# Substitutions in a nanobody against an FRG domain-containing protein

The target, an FRG domain-containing protein from Pseudomonadota: MKTRTVTTFAEFVEEVESLSENSDLMLFRGQAKKGNLLPSIARNDPSYDSTEDEKELLKELRRMGSSILPRADMDDWELLVVAQHFGMKTRLLDWTSNPLAALFFACNDWQKGTVYVYALDAMQFLGEPKKGPFETGKTQVIRPNLNNPRIIAQHGWFTAHKFSRKTKKFVPLEKNNEIKTSVLEIKVPEEARPILLKSLERHGVSSRTLFPDLEGLCKYLNWKHANA

The starting nanobody, numbered sequentially along its chain: QVQLVETGGGLVQPGGSLRLSCTASGFSFRFYIMNWVRQAPGKGLEWLSGISEDGSGTYYVDSVKGRFTISRDNAKNTLYLQMNSLQPDDTAVYFCARLDFSMDRFKARLAYWGQGTQVTVSS

All structures and outcomes here are computed predictions, untested by experiment.

## Arginine 105 to glycine, phenylalanine 106 to glycine, lysine 107 to histidine

What does trimming the binder's CDR3 loop do? Predicted binding is about the same, so the starting sequence remains the working design. Packing against the target's Gln84, Asp94 and Ile151 fades, perhaps offset by new hydrogen bonds to its Arg150 and Gly87.

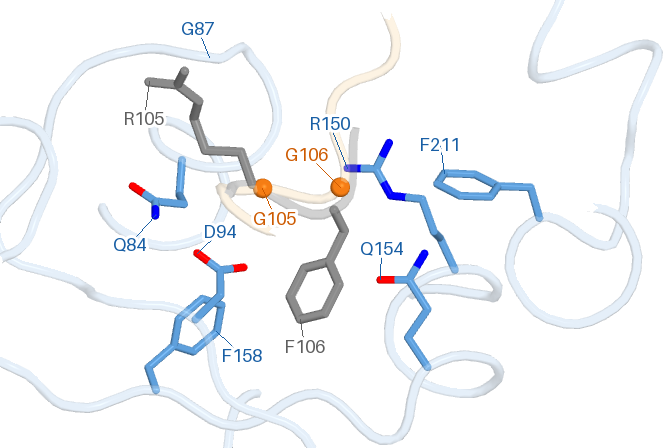
Glycine substitutions at 105 and 106 (old side chains gray, new orange), with target Gln84, Asp94 and Arg150 (blue). The close-ups each come from a single predicted structure, whose polar contacts are dashed; the description keeps to bonds found in a majority of the models.

## Isoleucine 33 to leucine, methionine 103 to glutamine, phenylalanine 106 to glycine

What if Gly106 comes with different CDR1 and CDR3 substitutions? This variant is predicted to bind better and becomes the working design. Gln103 hydrogen-bonds to the target backbone at Phe28 and Gly30, while Leu33 keeps contact with target Leu214. Glutamine's amide plausibly helps, though its effect is not isolated.

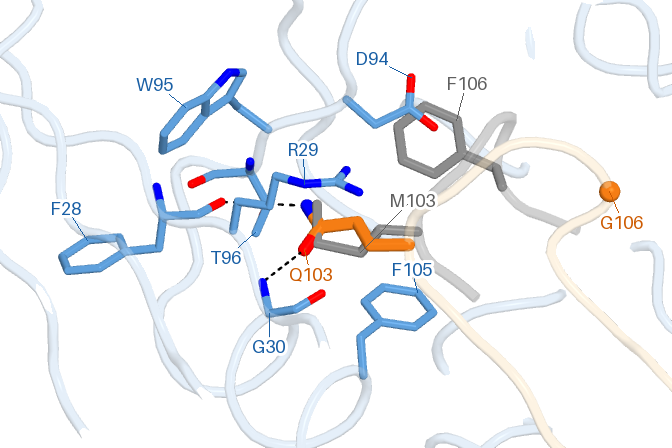
Methionine 103 to glutamine and phenylalanine 106 to glycine, with target Phe28, Arg29 and Gly30.

## Serine 56 to glycine, tyrosine 59 to lysine, phenylalanine 101 to proline

How do these CDR2 and CDR3 changes fare? Predicted binding is far worse, with no reliable pose. Previously, Ser56 hydrogen-bonded to target Arg208, Tyr59 lay against target Leu214, and Phe101 sat among the target's Phe104, Phe105 and Phe211. Any of these losses could matter.

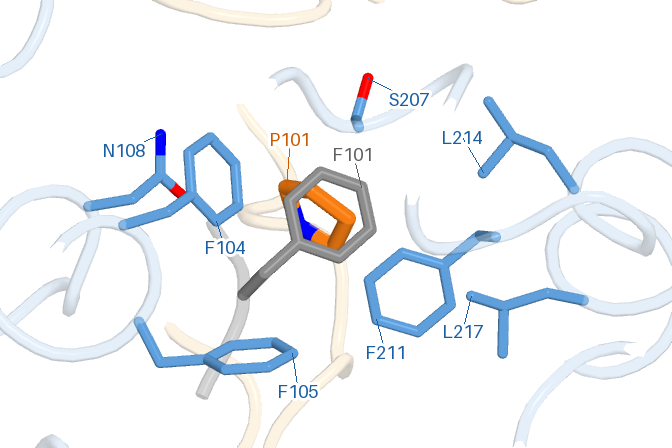
Phenylalanine 101 to proline, overlaid on the earlier pose, with target Phe104, Phe105 and Phe211.

## Serine 28 to threonine, glutamate 53 to isoleucine, lysine 107 to glutamate

What about a substitution in each CDR? The variant is predicted to bind much worse and cannot be placed confidently. Isoleucine cannot reproduce Glu53's hydrogen bonds to target Ser207, a possible cause, since Ser28 and Lys107 had little contact to lose.

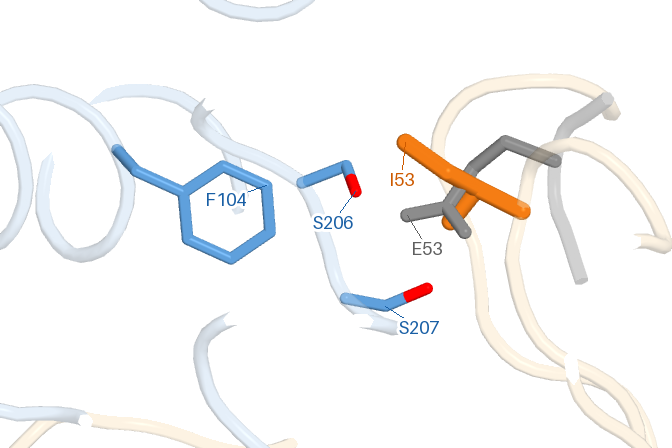
Glutamate 53 to isoleucine, with target Phe104, Ser206 and Ser207.

## Leucine 33 to lysine

How does a charge suit this CDR1 position? Binding is predicted to be far worse, and the pose is uncertain. Leu33 rests against target Leu214, a nonpolar neighbor that probably cannot repay the cost of stripping water from lysine.

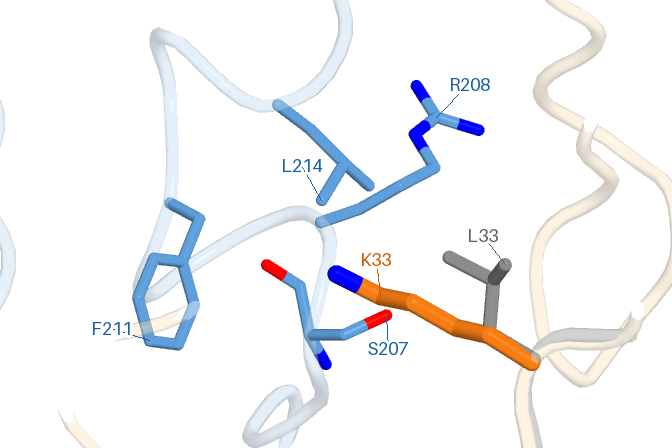
Leucine 33 to lysine, overlaid on the earlier pose, with target Arg208 and Leu214.

## Serine 102 to arginine

What happens when this small CDR3 residue grows? The design is predicted to bind far worse, without a dependable pose. Ser102 only grazes target Phe105, so lost contacts explain little. Arginine's bulk or charge may not fit.

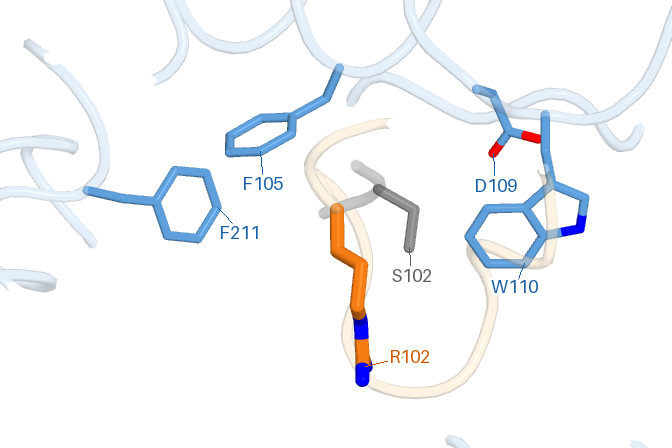
Serine 102 to arginine, overlaid on the earlier pose, with target Phe105 and Trp110.

## Leucine 33 to isoleucine, arginine 105 to tyrosine, lysine 107 to arginine

What comes of restoring Ile33 while altering CDR3? Predicted binding worsens. Tyr105 hydrogen-bonds to target Ser40 and meets target Gln84, but the binder loses contacts elsewhere, including Phe101's with target Leu214. Those losses may outweigh the local gain.

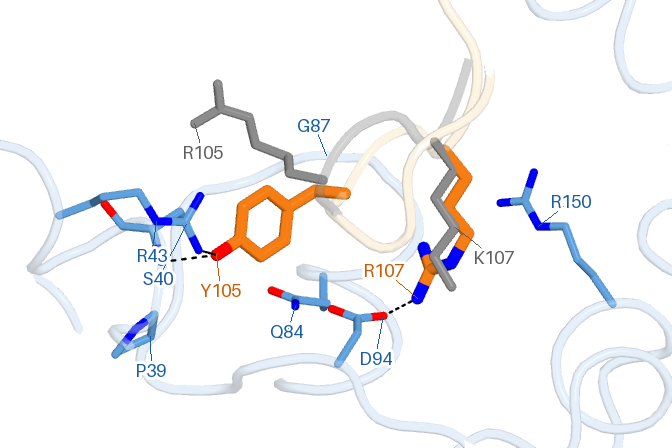
Arginine 105 to tyrosine and lysine 107 to arginine, with target Ser40, Gln84 and Gly87.

## Phenylalanine 101 to serine

How much does this CDR3 ring matter? Without it, the nanobody is predicted to bind far worse and has no trustworthy pose. Small, polar serine presumably cannot fill the hydrophobic pocket lined by the target's Phe104, Phe105, Phe211 and Leu214, which also fits the trial containing proline here.

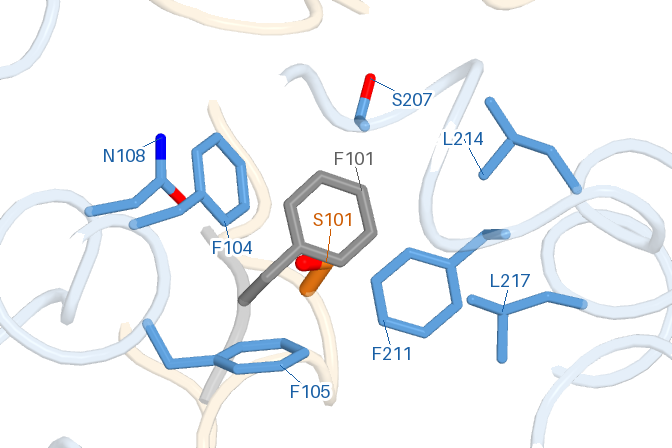
Phenylalanine 101 to serine, overlaid on the earlier pose, with target Phe104, Phe105 and Phe211.

## Arginine 98 to leucine, arginine 105 to leucine

What if two CDR3 charges become hydrophobic? The result is predicted to bind better, and both leucines enter the working design. Where the arginines hardly reached the target, Leu98 meets its Trp110 and Leu105 its Gln84. The binder's Val2, Phe27 and Tyr32 also gather around Trp110, although its Arg109 loses contact there and its Tyr112 loses a hydrogen bond. Better burial of the tryptophan may help, but neither leucine is tested alone.

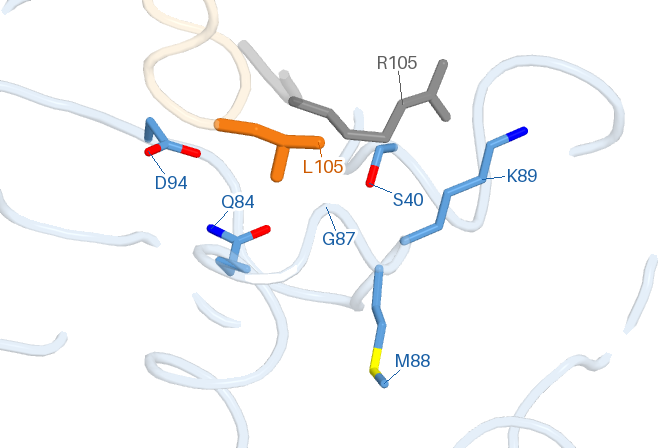
Arginine 105 to leucine, with target Gln84, Gly87 and Asp94.

## Tyrosine 32 to phenylalanine, alanine 111 to valine

What does more hydrophobicity in CDR1 and CDR3 bring? This variant is predicted to bind worse. Both positions still touch target Trp110, and Phe32 adds target Asn108 and Asp109, but the binder's Phe27 loses the tryptophan. The cluster may depend on shape as well as hydrophobicity.

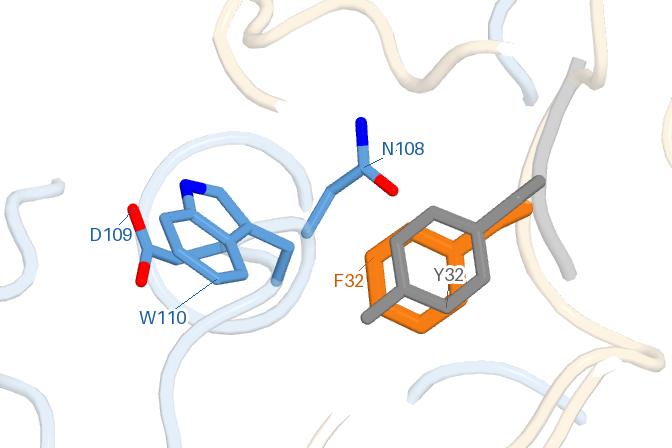
Tyrosine 32 to phenylalanine, with target Asn108, Asp109 and Trp110.

## Glycine 57 to tyrosine, glutamine 103 to tryptophan, tyrosine 112 to phenylalanine

How do these aromatics in CDR2 and CDR3 perform? Predicted binding is much worse. Tyr57 gains a hydrogen bond to target Arg208 and Phe112 stays against target Trp110, but Trp103 gives up the bonds to the target's Phe28 and Gly30. That loss is a reasonable suspect, though unproven.

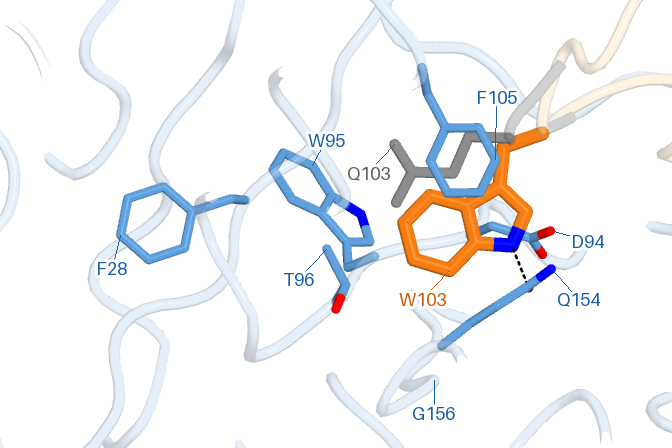
Glutamine 103 to tryptophan, with target Phe28, Trp95 and Phe105.

## Glycine 26 to aspartate, serine 52 to tryptophan, lysine 107 to methionine

Where do these changes across the CDRs lead? The design is predicted to bind far worse. Asp26 stays peripheral, Met107 reaches target Arg150 and Tyr220, and Trp52 spreads over target Phe211 and Leu214. The binder's Phe101 loses contact with that leucine, suggesting that tryptophan crowds it.

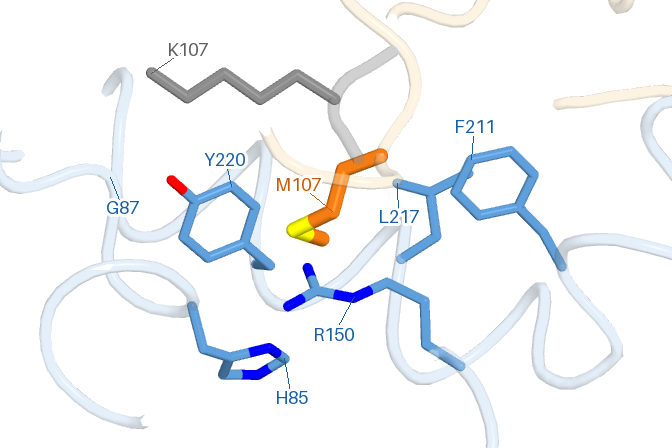
Lysine 107 to methionine, with target Arg150 and Tyr220.

## Glycine 26 to tyrosine, glycine 106 to arginine, tyrosine 112 to lysine

What about a ring in CDR1 and positive charges in CDR3? Binding is predicted to be worse. Arg106 adds a salt bridge to target Asp94 and hydrogen bonds that glycine lacked. Tyr26 finds no steady partner, and Lys112 replaces an aromatic contact with target Trp110. The contacts do not clearly explain the decline.

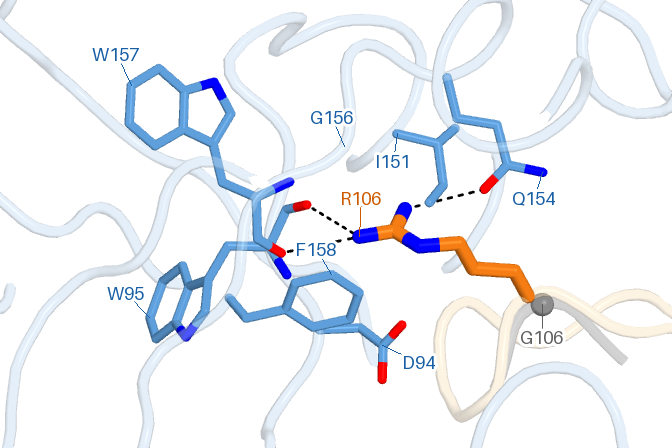
Glycine 106 to arginine, with target Asp94, Trp95 and Gln154.

## Leucine 99 to methionine

Does a conservative CDR3 swap make a difference? It is predicted to bind better, and Met99 joins the working design. The side chain's contact shifts from target Leu221 to Cys218, while the binder's Leu105 gains target Arg150. Flexible, unbranched methionine may fit this helix more comfortably.

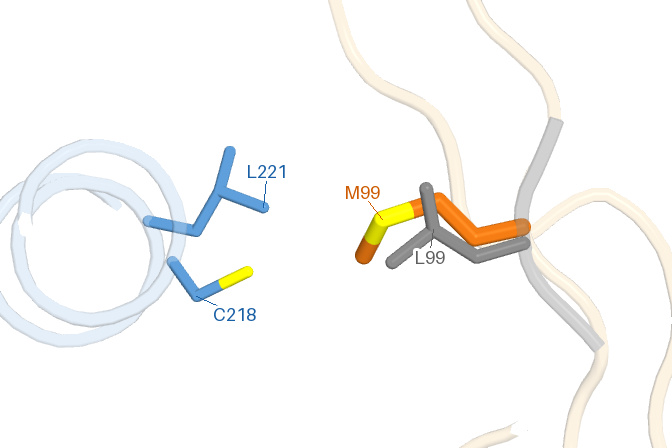
Leucine 99 to methionine, with target Cys218 and Leu221.

## Phenylalanine 31 to aspartate

How does an acid fare in this part of CDR1? Predicted binding is far worse, with no settled pose. Phe31 lies across the target's Pro194, Leu197 and Lys198. Despite that lysine's charge, the patch appears to prefer a broad nonpolar partner.

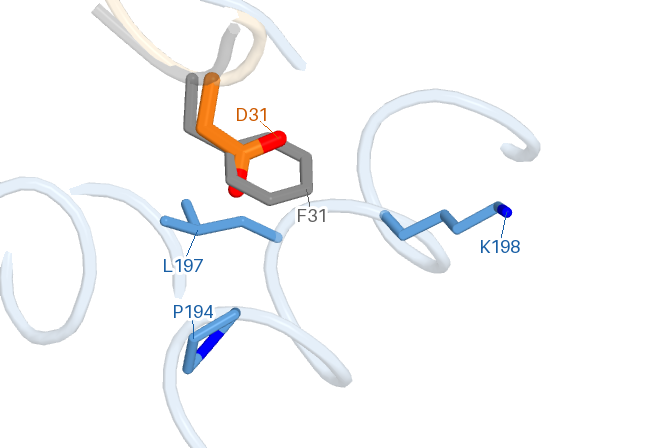
Phenylalanine 31 to aspartate, overlaid on the earlier pose, with target Pro194, Leu197 and Lys198.

## What this target wants

The best design carries Leu33, Leu98, Met99, Gln103, Leu105 and Gly106, and is predicted to bind far better than the starting nanobody.

Its sequence: QVQLVETGGGLVQPGGSLRLSCTASGFSFRFYLMNWVRQAPGKGLEWLSGISEDGSGTYYVDSVKGRFTISRDNAKNTLYLQMNSLQPDDTAVYFCALMDFSQDLGKARLAYWGQGTQVTVSS

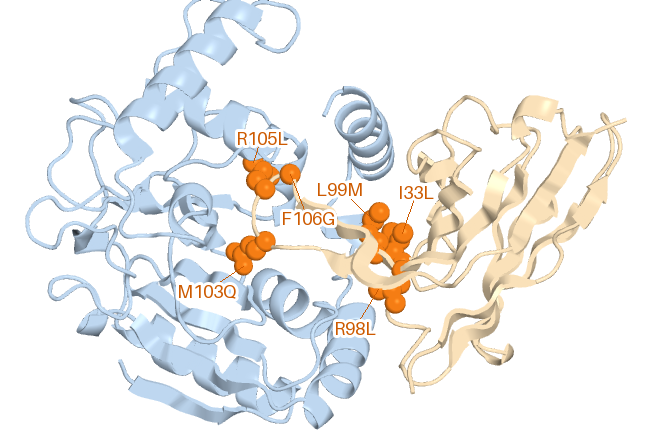
The final complex, with the target pale blue, the binder pale orange and substituted side chains as orange spheres.

The predictions favor hydrophobic anchors on the binder: Phe101 in the target's aromatic pocket, Phe31 against its Pro194 and Leu197, an aliphatic residue at 33 against its Leu214, and Met99 against its Cys218. Single substitutions support each choice.

With less certainty, because they arrive in combinations, the predictions also favor Gln103 bonding to the target backbone, Leu98 beside target Trp110, and Leu105 near target Gln84. Salt bridges from binder Arg30 to target Glu201 and from binder Asp104 to target Arg29 and Arg43 appear in both the starting and final designs, but no trial tests them.

The predictions argue against aspartate at binder position 31, lysine at 33, serine at 101 and arginine at 102. They also counsel caution with bulky additions, whose new contacts often come with losses elsewhere.